# Shaping a nanobody against a Pseudomonas DUF1652 protein

The target is a DUF1652 domain-containing protein from Pseudomonas.

Target sequence: MYSKPELQRVLETAFLPSKCECVISANDSFSVKLTNAESGEIELYVTGMPLSDLSSSRSIAHLVLSLREQRDLMAKMELSMRRLA

Starting nanobody, numbered sequentially rather than by an antibody scheme: QVQLVESGGGVVQPGRSLRLSCAASGFTFSIYRMGWYRQAPGKQRELVARIHVEIGDTNYADSVKGRFTISRDNSKNTMYLQMNSLKPEDTAVYYCAAMIMYGLLTFSAHWGQGTQVTVSS

Modelled complex:
Amino acid sequence: MYSKPELQRVLETAFLPSKCECVISANDSFSVKLTNAESGEIELYVTGMPLSDLSSSRSIAHLVLSLREQRDLMAKMELSMRRLA
Amino acid sequence: QVQLVESGGGVVQPGRSLRLSCAASGFTFSIYRMGWYRQAPGKQRELVARIHVEIGDTNYADSVKGRFTISRDNSKNTMYLQMNSLKPEDTAVYYCAAMIMYGLLTFSAHWGQGTQVTVSS
């Protein structure tokens, strides 16, 4: 259904305002790097995900929701690591 | 059981250097990221330096940029913090932290017990 460039565009727009870099590897895997557009810090970096997660509109939607959730959890985890005195 | 062991803290004069080490053990999963946090008396714990293990990307607090360097020994699951040009305001307990990836999108944070760094004349 989606071409490789279409998949990249879908993923890159799904995480705005975060900058998304999606790379599809020759070994049937892909990576996603989400970067905070204002600070330039990495919000989430995940590698080795199976291309089968990109095989349908439904699987893409589930992946996007899962990655957004993990981005939010990583942000909360960082705040908790900075405990109040 | 995941264990992080800090070493290298101590009492030094301003302008001197220290090198902190953090040895990670007790796991079979990959380390996603490691970092140093510090807490001075009466202050919030703050990020000092962080490294994303697979890609080597680093981040530093503005107060330590140009003076501190985080690095990692690729073969030993050991992280270092080289602290140069130390100032009294660097006095704190320094904590090693590691984020371990247990599976796809499953992460947990782990902490060391801390090592005291005191910079005083």
């Amino acid at each position: 259904m989606y071409s490789k460039p279409e998949l990249q565009r879908v993923l890159e727009t799904a995480f705005l305002p975060s900058k998304c870099e999606c790379v599809i590897s020759a070994n049937d895997s892909f990576s996603v790097k989400l970067t905070n557009a204002e600070s330039g810090e990495i919000e989430l970096y995940v590698t080795g995900m199976p291309l089968s997660d990109l095989s349908s509109s439904r699987s893409i939607a589930h992946l996007v929701l899962s990655l957004r959730e993990q981005r939010d959890l990583m942000a909360k985890m960082e705040l908790s690591m900075r405990r109040l005195a | 059981q995941v264990q992080l062991v800090e070493s290298g803290g101590g009492v030094v004069q301003p302008g001197r250097s220290l090198r902190l080490s953090c040895a990670a053990s007790g796991f079979t999963f990959s380390i996603y990221r490691m970092g140093w946090y510090r807490q001075a008396p009466g202050k919030q714990r703050e990020l000092v330096a962080r490294i994303h293990v697979e890609i080597g990307d680093t981040n530093y607090a503005d107060s330590v940029k140009g003076r501190f360097t985080i690095s990692r020994d690729n073969s030993k699951n050991t992280m270092y913090l080289q602290m140069n040009s130390l100032k009294p305001e660097d006095t704190a307990v320094y904590y090693c932290a590691a984020m371990i990836m247990y599976g796809l999108l499953t992460f947990s944070a782990h902490w060391g017990q801390g090592t005291q760094v005191t910079v005083s004349s």

All structures and effects on binding here are computed, reflecting how a prediction model judges the interface rather than any measurement.

## The CDR1 and CDR2 contacts

Problem: The starting nanobody is the first template, the design to beat. What does p.Tyr32Asn do in its CDR1?

Solution: It causes a large predicted loss. Tyr32 hydrogen-bonds to the backbone of target Tyr45 and rests against target Tyr45 and Met74, linking a strand and a helix. The mutant cannot be placed reliably, perhaps because asparagine is too short to span them.

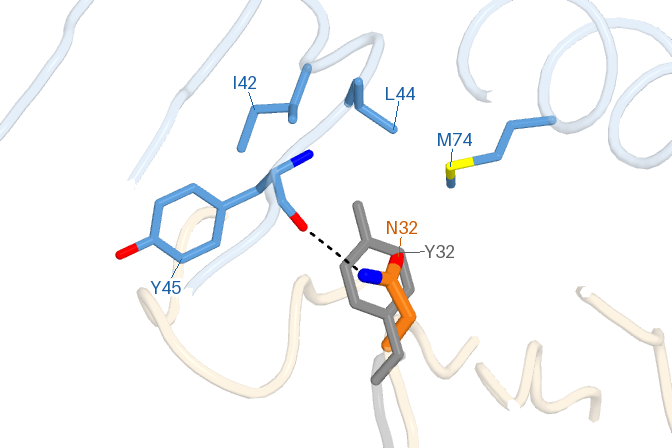
The p.Tyr32Asn site, with the old side chain gray, the new one orange, and target Ile42, Leu44, Tyr45 and Met74 blue. Only one of the repeated predictions is pictured each time, with dashes for its possible hydrogen bonds; the discussion ignores those that don't recur across predictions.

Problem: How does the neighbouring substitution p.Arg33Asn fare?

Solution: The predicted loss is large. Binder Arg33 forms a salt bridge with target Glu78, which short, neutral asparagine cannot reproduce. No dependable binding arrangement emerges, suggesting that this charge pair anchors the nanobody.

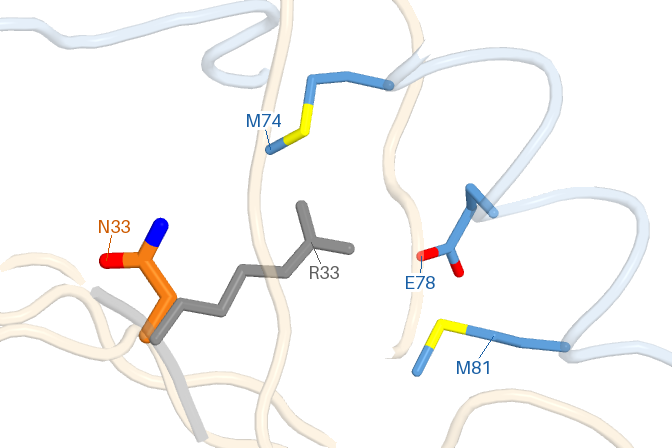
Substitution p.Arg33Asn, overlaid on the template's pose near target Met74, Glu78 and Met81.

Problem: What happens with p.Tyr32Ser, which keeps a hydroxyl on a smaller side chain?

Solution: Again there is a large predicted loss, and the placement is uncertain. Serine probably cannot reach the backbone of target Tyr45, and it has no ring to cover target Met74.

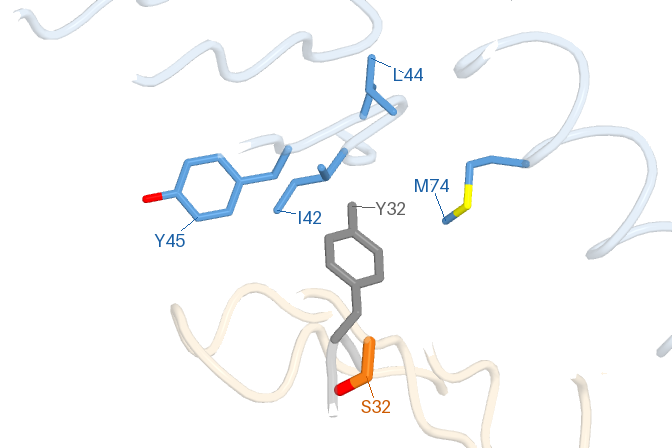
Substitution p.Tyr32Ser beside target Ile42, Leu44, Tyr45 and Met74.

Problem: In CDR2, what is the effect of p.His52Arg?

Solution: A large loss is predicted. His52 lies against target Ile42, whereas the mutant has no well-defined position on the target. A long, charged side chain may be a poor partner for this hydrophobic spot.

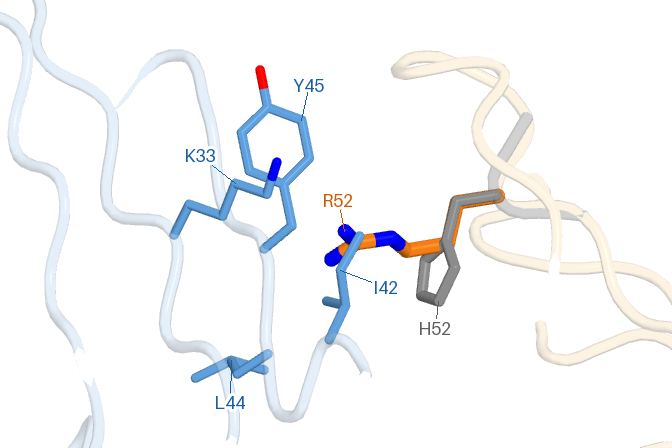
Substitution p.His52Arg, superimposed on the template's pose by target Lys33, Ile42, Leu44 and Tyr45.

## The helical face and its charges

Problem: How does CDR3 respond when p.Phe107Val trades a ring for a small branched side chain?

Solution: The result is a predicted gain, and this mutant becomes the template. Phe107 touches target Leu44 and Met74, while Val107 sits on the helix at Leu73 and Met74. Binder Met101 also reaches target Met74, and binder Arg45 leaves target Arg82. The smaller residue may let the loop settle more comfortably.

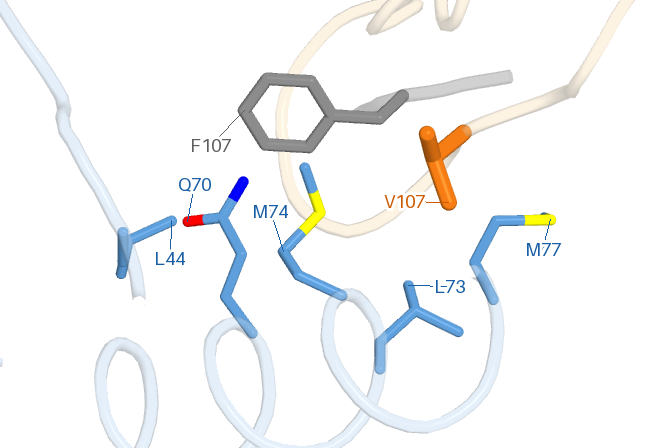
Substitution p.Phe107Val among target Leu44, Gln70, Leu73, Met74 and Met77.

Problem: What comes of combining p.Asp57Thr in CDR2 with p.Ala97Arg and p.Leu105Arg in CDR3?

Solution: Together they give a large predicted loss. In the template, Asp57 meets target Ile42, Ala97 grazes target Met81, and Leu105 leans on target Glu69 and Gln70. Two new arginines may be hard to accommodate, but the modelled complex is unreliable and no single substitution can be blamed.

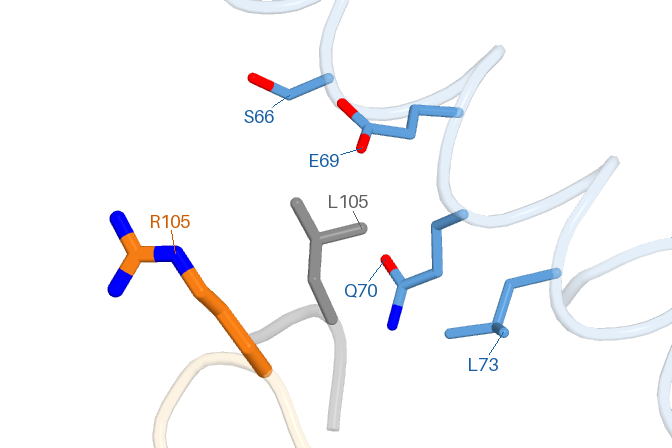
Substitution p.Leu105Arg, laid onto the template's pose near target Ser66, Glu69, Gln70 and Leu73.

Problem: Suppose p.Arg33Asp and p.Arg50Glu reverse two charges, alongside p.Ala97Asn. What follows?

Solution: A large predicted loss follows, with no convincing fit. Both binder arginines pair with target Glu78, and Arg50 also pairs with target Glu41. Acids here would plausibly turn attraction into repulsion, though their effect cannot be separated from that of binder Asn97.

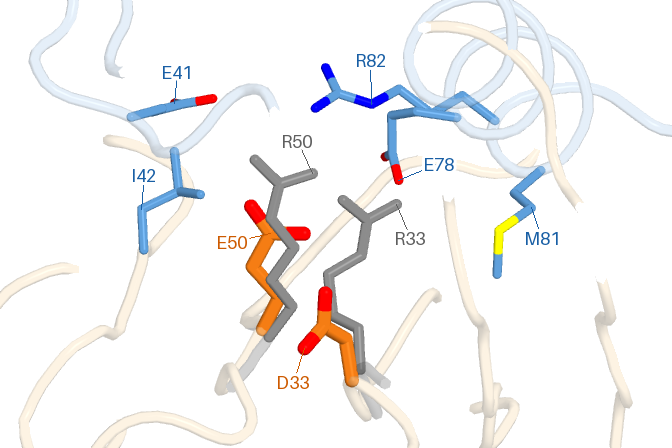
Substitutions p.Arg50Glu and p.Arg33Asp, overlaid on the template's pose by target Glu41, Ile42, Glu78, Met81 and Arg82.

## Around the target's strands

Problem: What does p.Ile55Thr, a smaller and more polar choice, do in CDR2?

Solution: It brings a predicted gain and is carried into the template. Both residues touch target Ile42 and Tyr45, so the local contacts do not explain the difference. Elsewhere, binder His52 gains target Tyr45, Val107 gains target Met77, and Thr106 makes a backbone hydrogen bond to target Gln70, while binder Leu105 stops packing there. A small shift of the whole interface may be responsible.

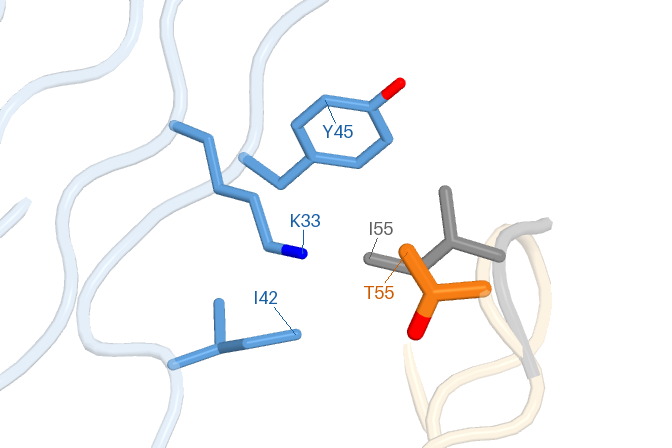
Substitution p.Ile55Thr next to target Lys33, Ile42 and Tyr45.

Problem: Two residues along, how does p.Asp57Tyr compare?

Solution: It produces a large predicted loss. Tyrosine keeps aspartate's contact with target Ile42, adds packing against target Glu41 and hydrogen-bonds to the backbone of target Gly40. However, the bond from binder Thr106 to target Gln70 disappears. Extra local contacts may come at the expense of the fit elsewhere.

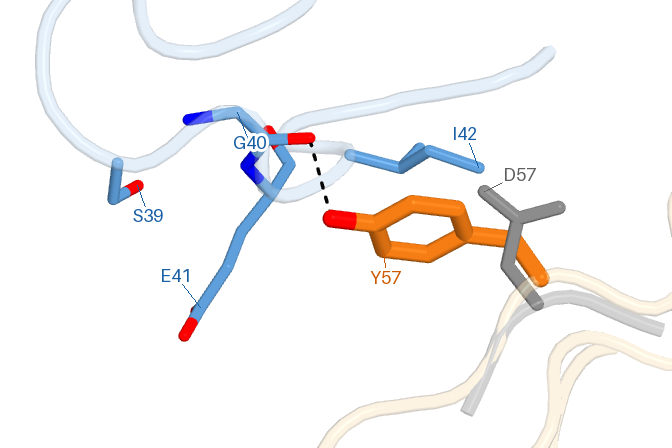
Substitution p.Asp57Tyr with target Ser39, Gly40, Glu41 and Ile42.

Problem: What if p.Tyr32Trp puts a different aromatic ring in CDR1?

Solution: The outcome is a large predicted loss, with no trustworthy docking. Tryptophan is bulkier and lacks the hydroxyl suited to bonding with the backbone of target Tyr45. Taken with asparagine and serine, this suggests that the site beside target Met74 needs tyrosine's particular shape and reach.

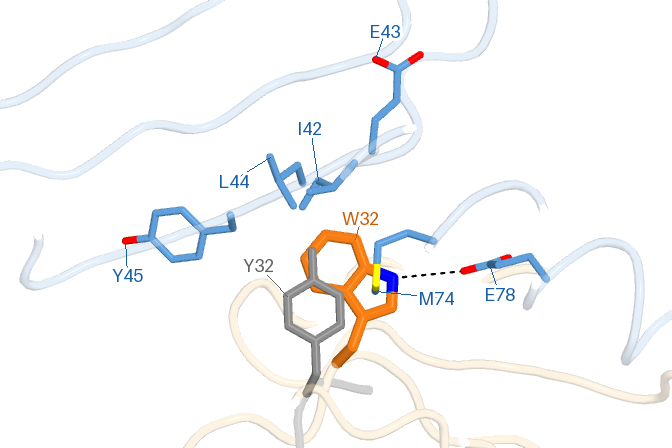
Substitution p.Tyr32Trp amid target Ile42, Glu43, Leu44, Tyr45, Met74 and Glu78.

Problem: How does neutralizing a CDR2 charge with p.Arg50Gln turn out?

Solution: This is a predicted loss. Arg50's salt bridges to target Glu41 and Glu78 give way to glancing contacts, and binder Tyr37 no longer packs against target Glu78. Escaping the like charge of target Arg82 apparently does not compensate, nor does a new hydrogen bond from binder Asn59 to target Glu41.

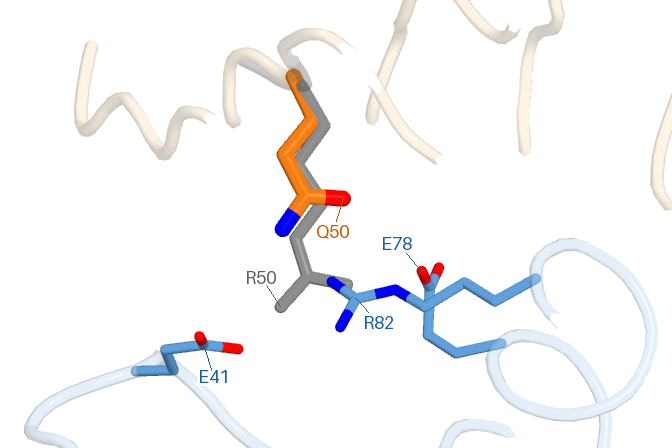
Substitution p.Arg50Gln facing target Glu41, Glu78 and Arg82.

## CDR3 and the helix methionines

Problem: What does one more carbon do in p.Val107Ile?

Solution: It leads to a predicted loss. Isoleucine touches the same target residues as valine: Leu73, Met74 and Met77. Binder Leu105 regains packing on target Gln70, but binder Thr106 loses its bond there and Ala109 loses target Met77. The extra bulk may nudge the loop out of place.

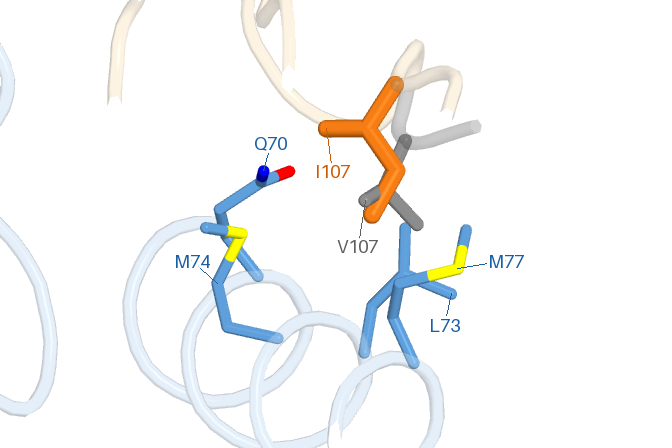
Substitution p.Val107Ile against target Gln70, Leu73, Met74 and Met77.

Problem: Further along CDR3, what is the effect of adding a hydroxyl with p.Ala109Ser?

Solution: Predicted binding is essentially unchanged, so the template keeps alanine. Serine retains the contact with target Met81 but gives up target Met77. Meanwhile, binder Gln44 bonds to the backbone of target Ala85 and binder Met99 meets target Glu78, which may balance the change.

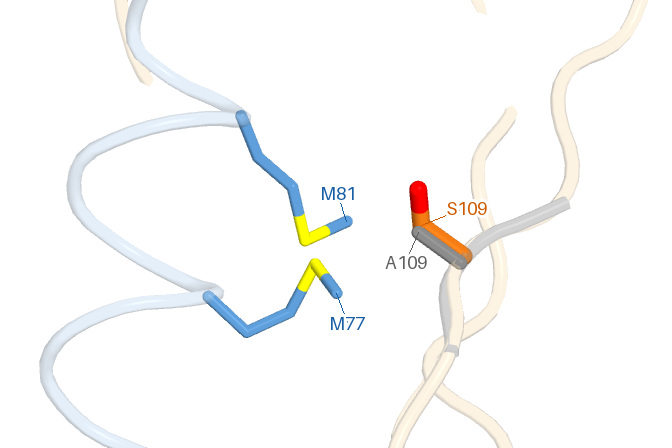
Substitution p.Ala109Ser beside target Met77 and Met81.

Problem: And what if p.Ala109Gly removes that side chain?

Solution: Here the predicted loss is large. Alanine nestles against target Met77 and Met81, whereas glycine only brushes Met77. Binder Tyr37 loses its packing on target Glu78, and Arg45 its bond to the backbone of target Met81, although binder Arg45 and Trp111 now reach target Leu84. Since serine is tolerated, a small side chain probably serves to fill space or steady the backbone.

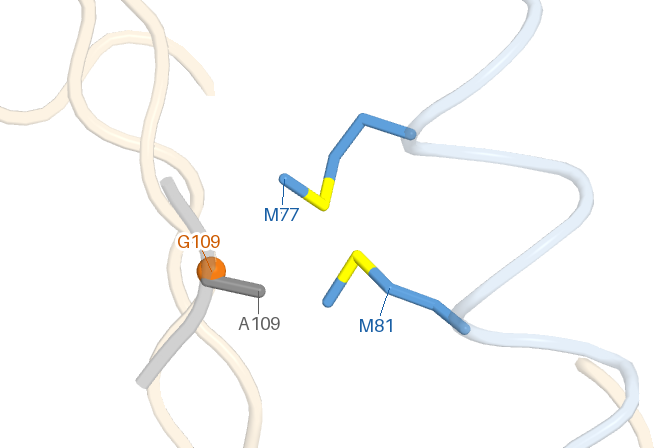
Substitution p.Ala109Gly beside target Met77 and Met81.

## Across the binding loops

Problem: How does CDR2 take p.Arg50Pro, p.His52Ala and p.Asn59Leu together?

Solution: The trio gives a large predicted loss and leaves the binding geometry unresolved. It removes the side chain that bridges to target Glu41 and Glu78, the ring on target Ile42 and Tyr45, and a polar neighbour of target Glu41. Proline may also distort the backbone, but the individual costs are unknown.

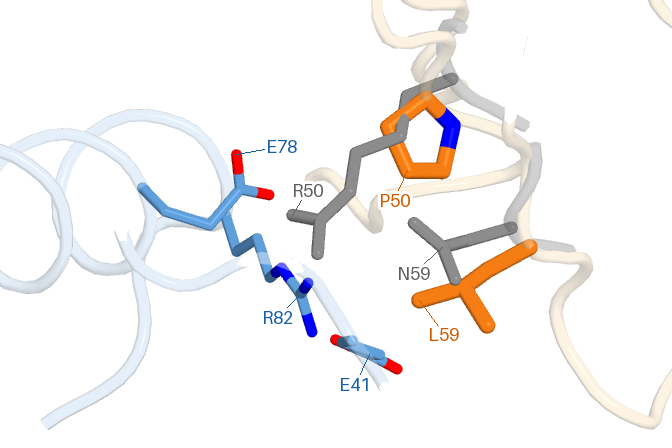
Substitutions p.Arg50Pro and p.Asn59Leu, superimposed on the template's pose near target Glu41, Glu78 and Arg82.

Problem: What results from one substitution in each loop, p.Arg33Gly, p.Asp57Ser and p.Ser108Gly?

Solution: A large loss is predicted, with no credible complex. In the template, Arg33 pairs with target Glu78, Asp57 touches target Ile42, and Ser108 skims target Met77. Losing the salt bridge is a likely contributor, given p.Arg33Asn, although two glycines could also loosen the loops.

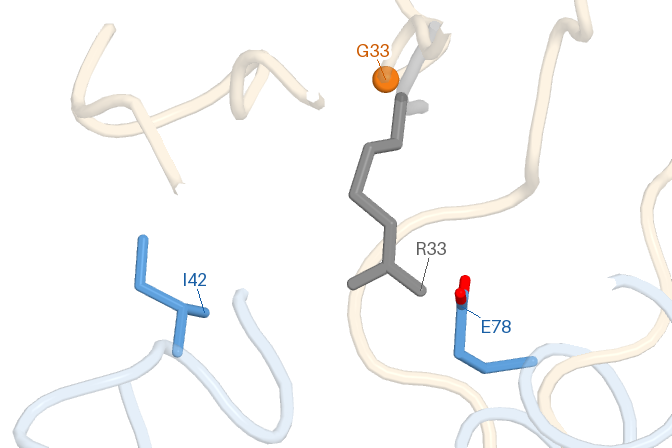
Substitution p.Arg33Gly, laid onto the template's pose by target Ile42 and Glu78.

Problem: Leucine branches further from the backbone than valine. How does p.Val107Leu fare in CDR3?

Solution: It registers a predicted loss. Contacts with target Leu73, Met74 and Met77 persist, but binder Thr106 again loses its bond to target Gln70. Valine outperforms phenylalanine, isoleucine and leucine, which points to a size limit.

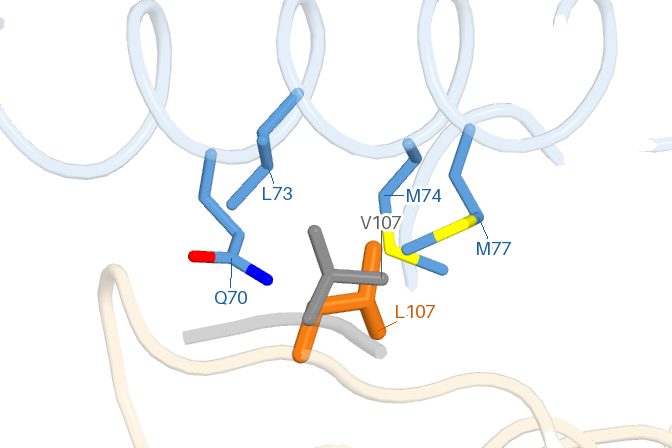
Substitution p.Val107Leu against target Gln70, Leu73, Met74 and Met77.

Problem: What happens when p.His52Tyr exchanges one ring for another in CDR2?

Solution: The mutant shows a predicted loss. Tyrosine stays on target Ile42 and bonds to its backbone, but lacks histidine's contact with target Tyr45. Binder Glu54 moves from target Tyr45 to Thr47, and binder Asp57 gains a salt bridge with target Lys33. Binder Thr55 loses target Ile42, and Arg45 its bond to target Met81. The new polar contacts seem not to repay this rearrangement.

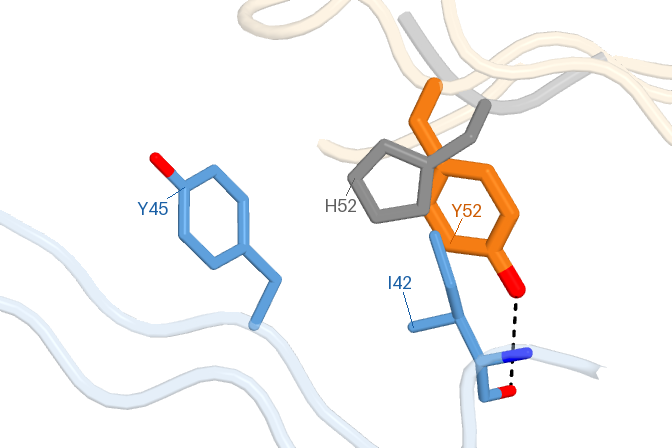
Substitution p.His52Tyr next to target Ile42 and Tyr45.

Problem: What is the joint effect of p.Thr55Leu in CDR2 with p.Gly103Ser and p.Leu105Gly in CDR3?

Solution: They yield a predicted gain, and all three enter the template. Leu55 keeps target Ile42 and Tyr45 and extends to target Lys33. Ser103, like the glycine it replaces, scarcely meets target Gln70. Gly105 gives up packing on target Glu69 but preserves the backbone bond to target Gln70, and binder Met99 gains target Glu78. Broader strand coverage or a less crowded CDR3 could help, but no substitution can be credited alone.

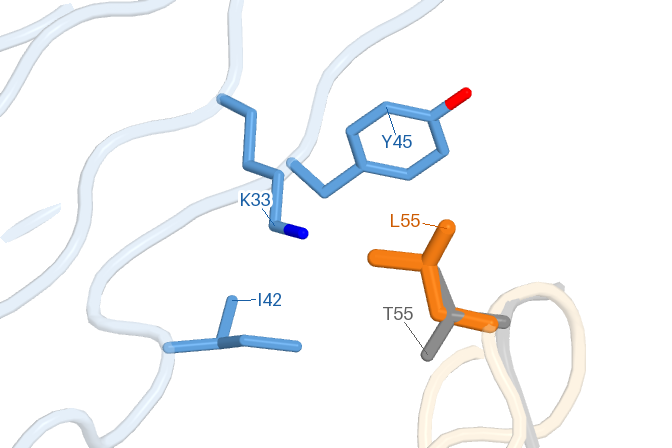
Substitution p.Thr55Leu with target Lys33, Ile42 and Tyr45.

## The interface as a whole

The best design carries p.Ile55Leu, p.Gly103Ser, p.Leu105Gly and p.Phe107Val relative to the start. It shows a large predicted gain overall, and its interface is modelled with confidence.

Its sequence: QVQLVESGGGVVQPGRSLRLSCAASGFTFSIYRMGWYRQAPGKQRELVARIHVELGDTNYADSVKGRFTISRDNSKNTMYLQMNSLKPEDTAVYYCAAMIMYSLGTVSAHWGQGTQVTVSS

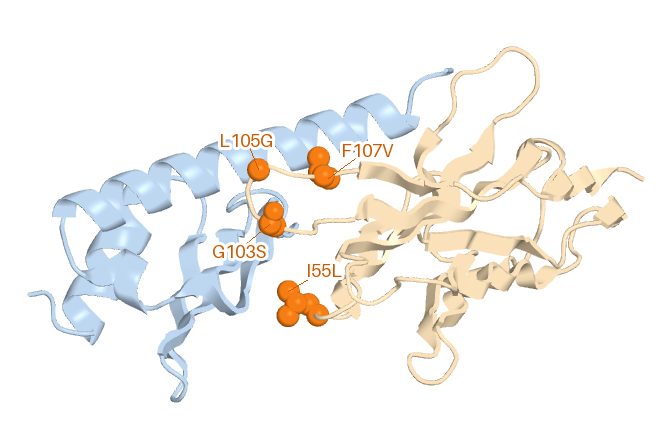
The whole final complex, with the target pale blue, the binder pale orange and side chains that differ from the start as orange spheres.

Along the target's strands, the predictions favor binder Tyr32, whose ring and hydrogen bond tie target Tyr45 to the neighbouring helix. They prefer His52 to arginine or tyrosine over target Ile42, and Asp57 to tyrosine. At binder position 55, threonine improves on isoleucine, while leucine is supported only in company with Ser103 and Gly105.

Opposite target Glu78 and Glu41, the predictions favor positive charge from binder Arg33 and Arg50. Along the methionine-rich helix they favor compact side chains, with valine at binder position 107 and alanine or serine at 109. In the best design, binder Tyr37, Met99 and Trp111 add packing on this helix, and the CDR3 backbone at 105 and 106 bonds to target Gln70.

The changes to avoid, on these predictions, are replacing binder Tyr32, removing either arginine's charge, enlarging positions 52, 57 or 107, and stripping position 109 to glycine.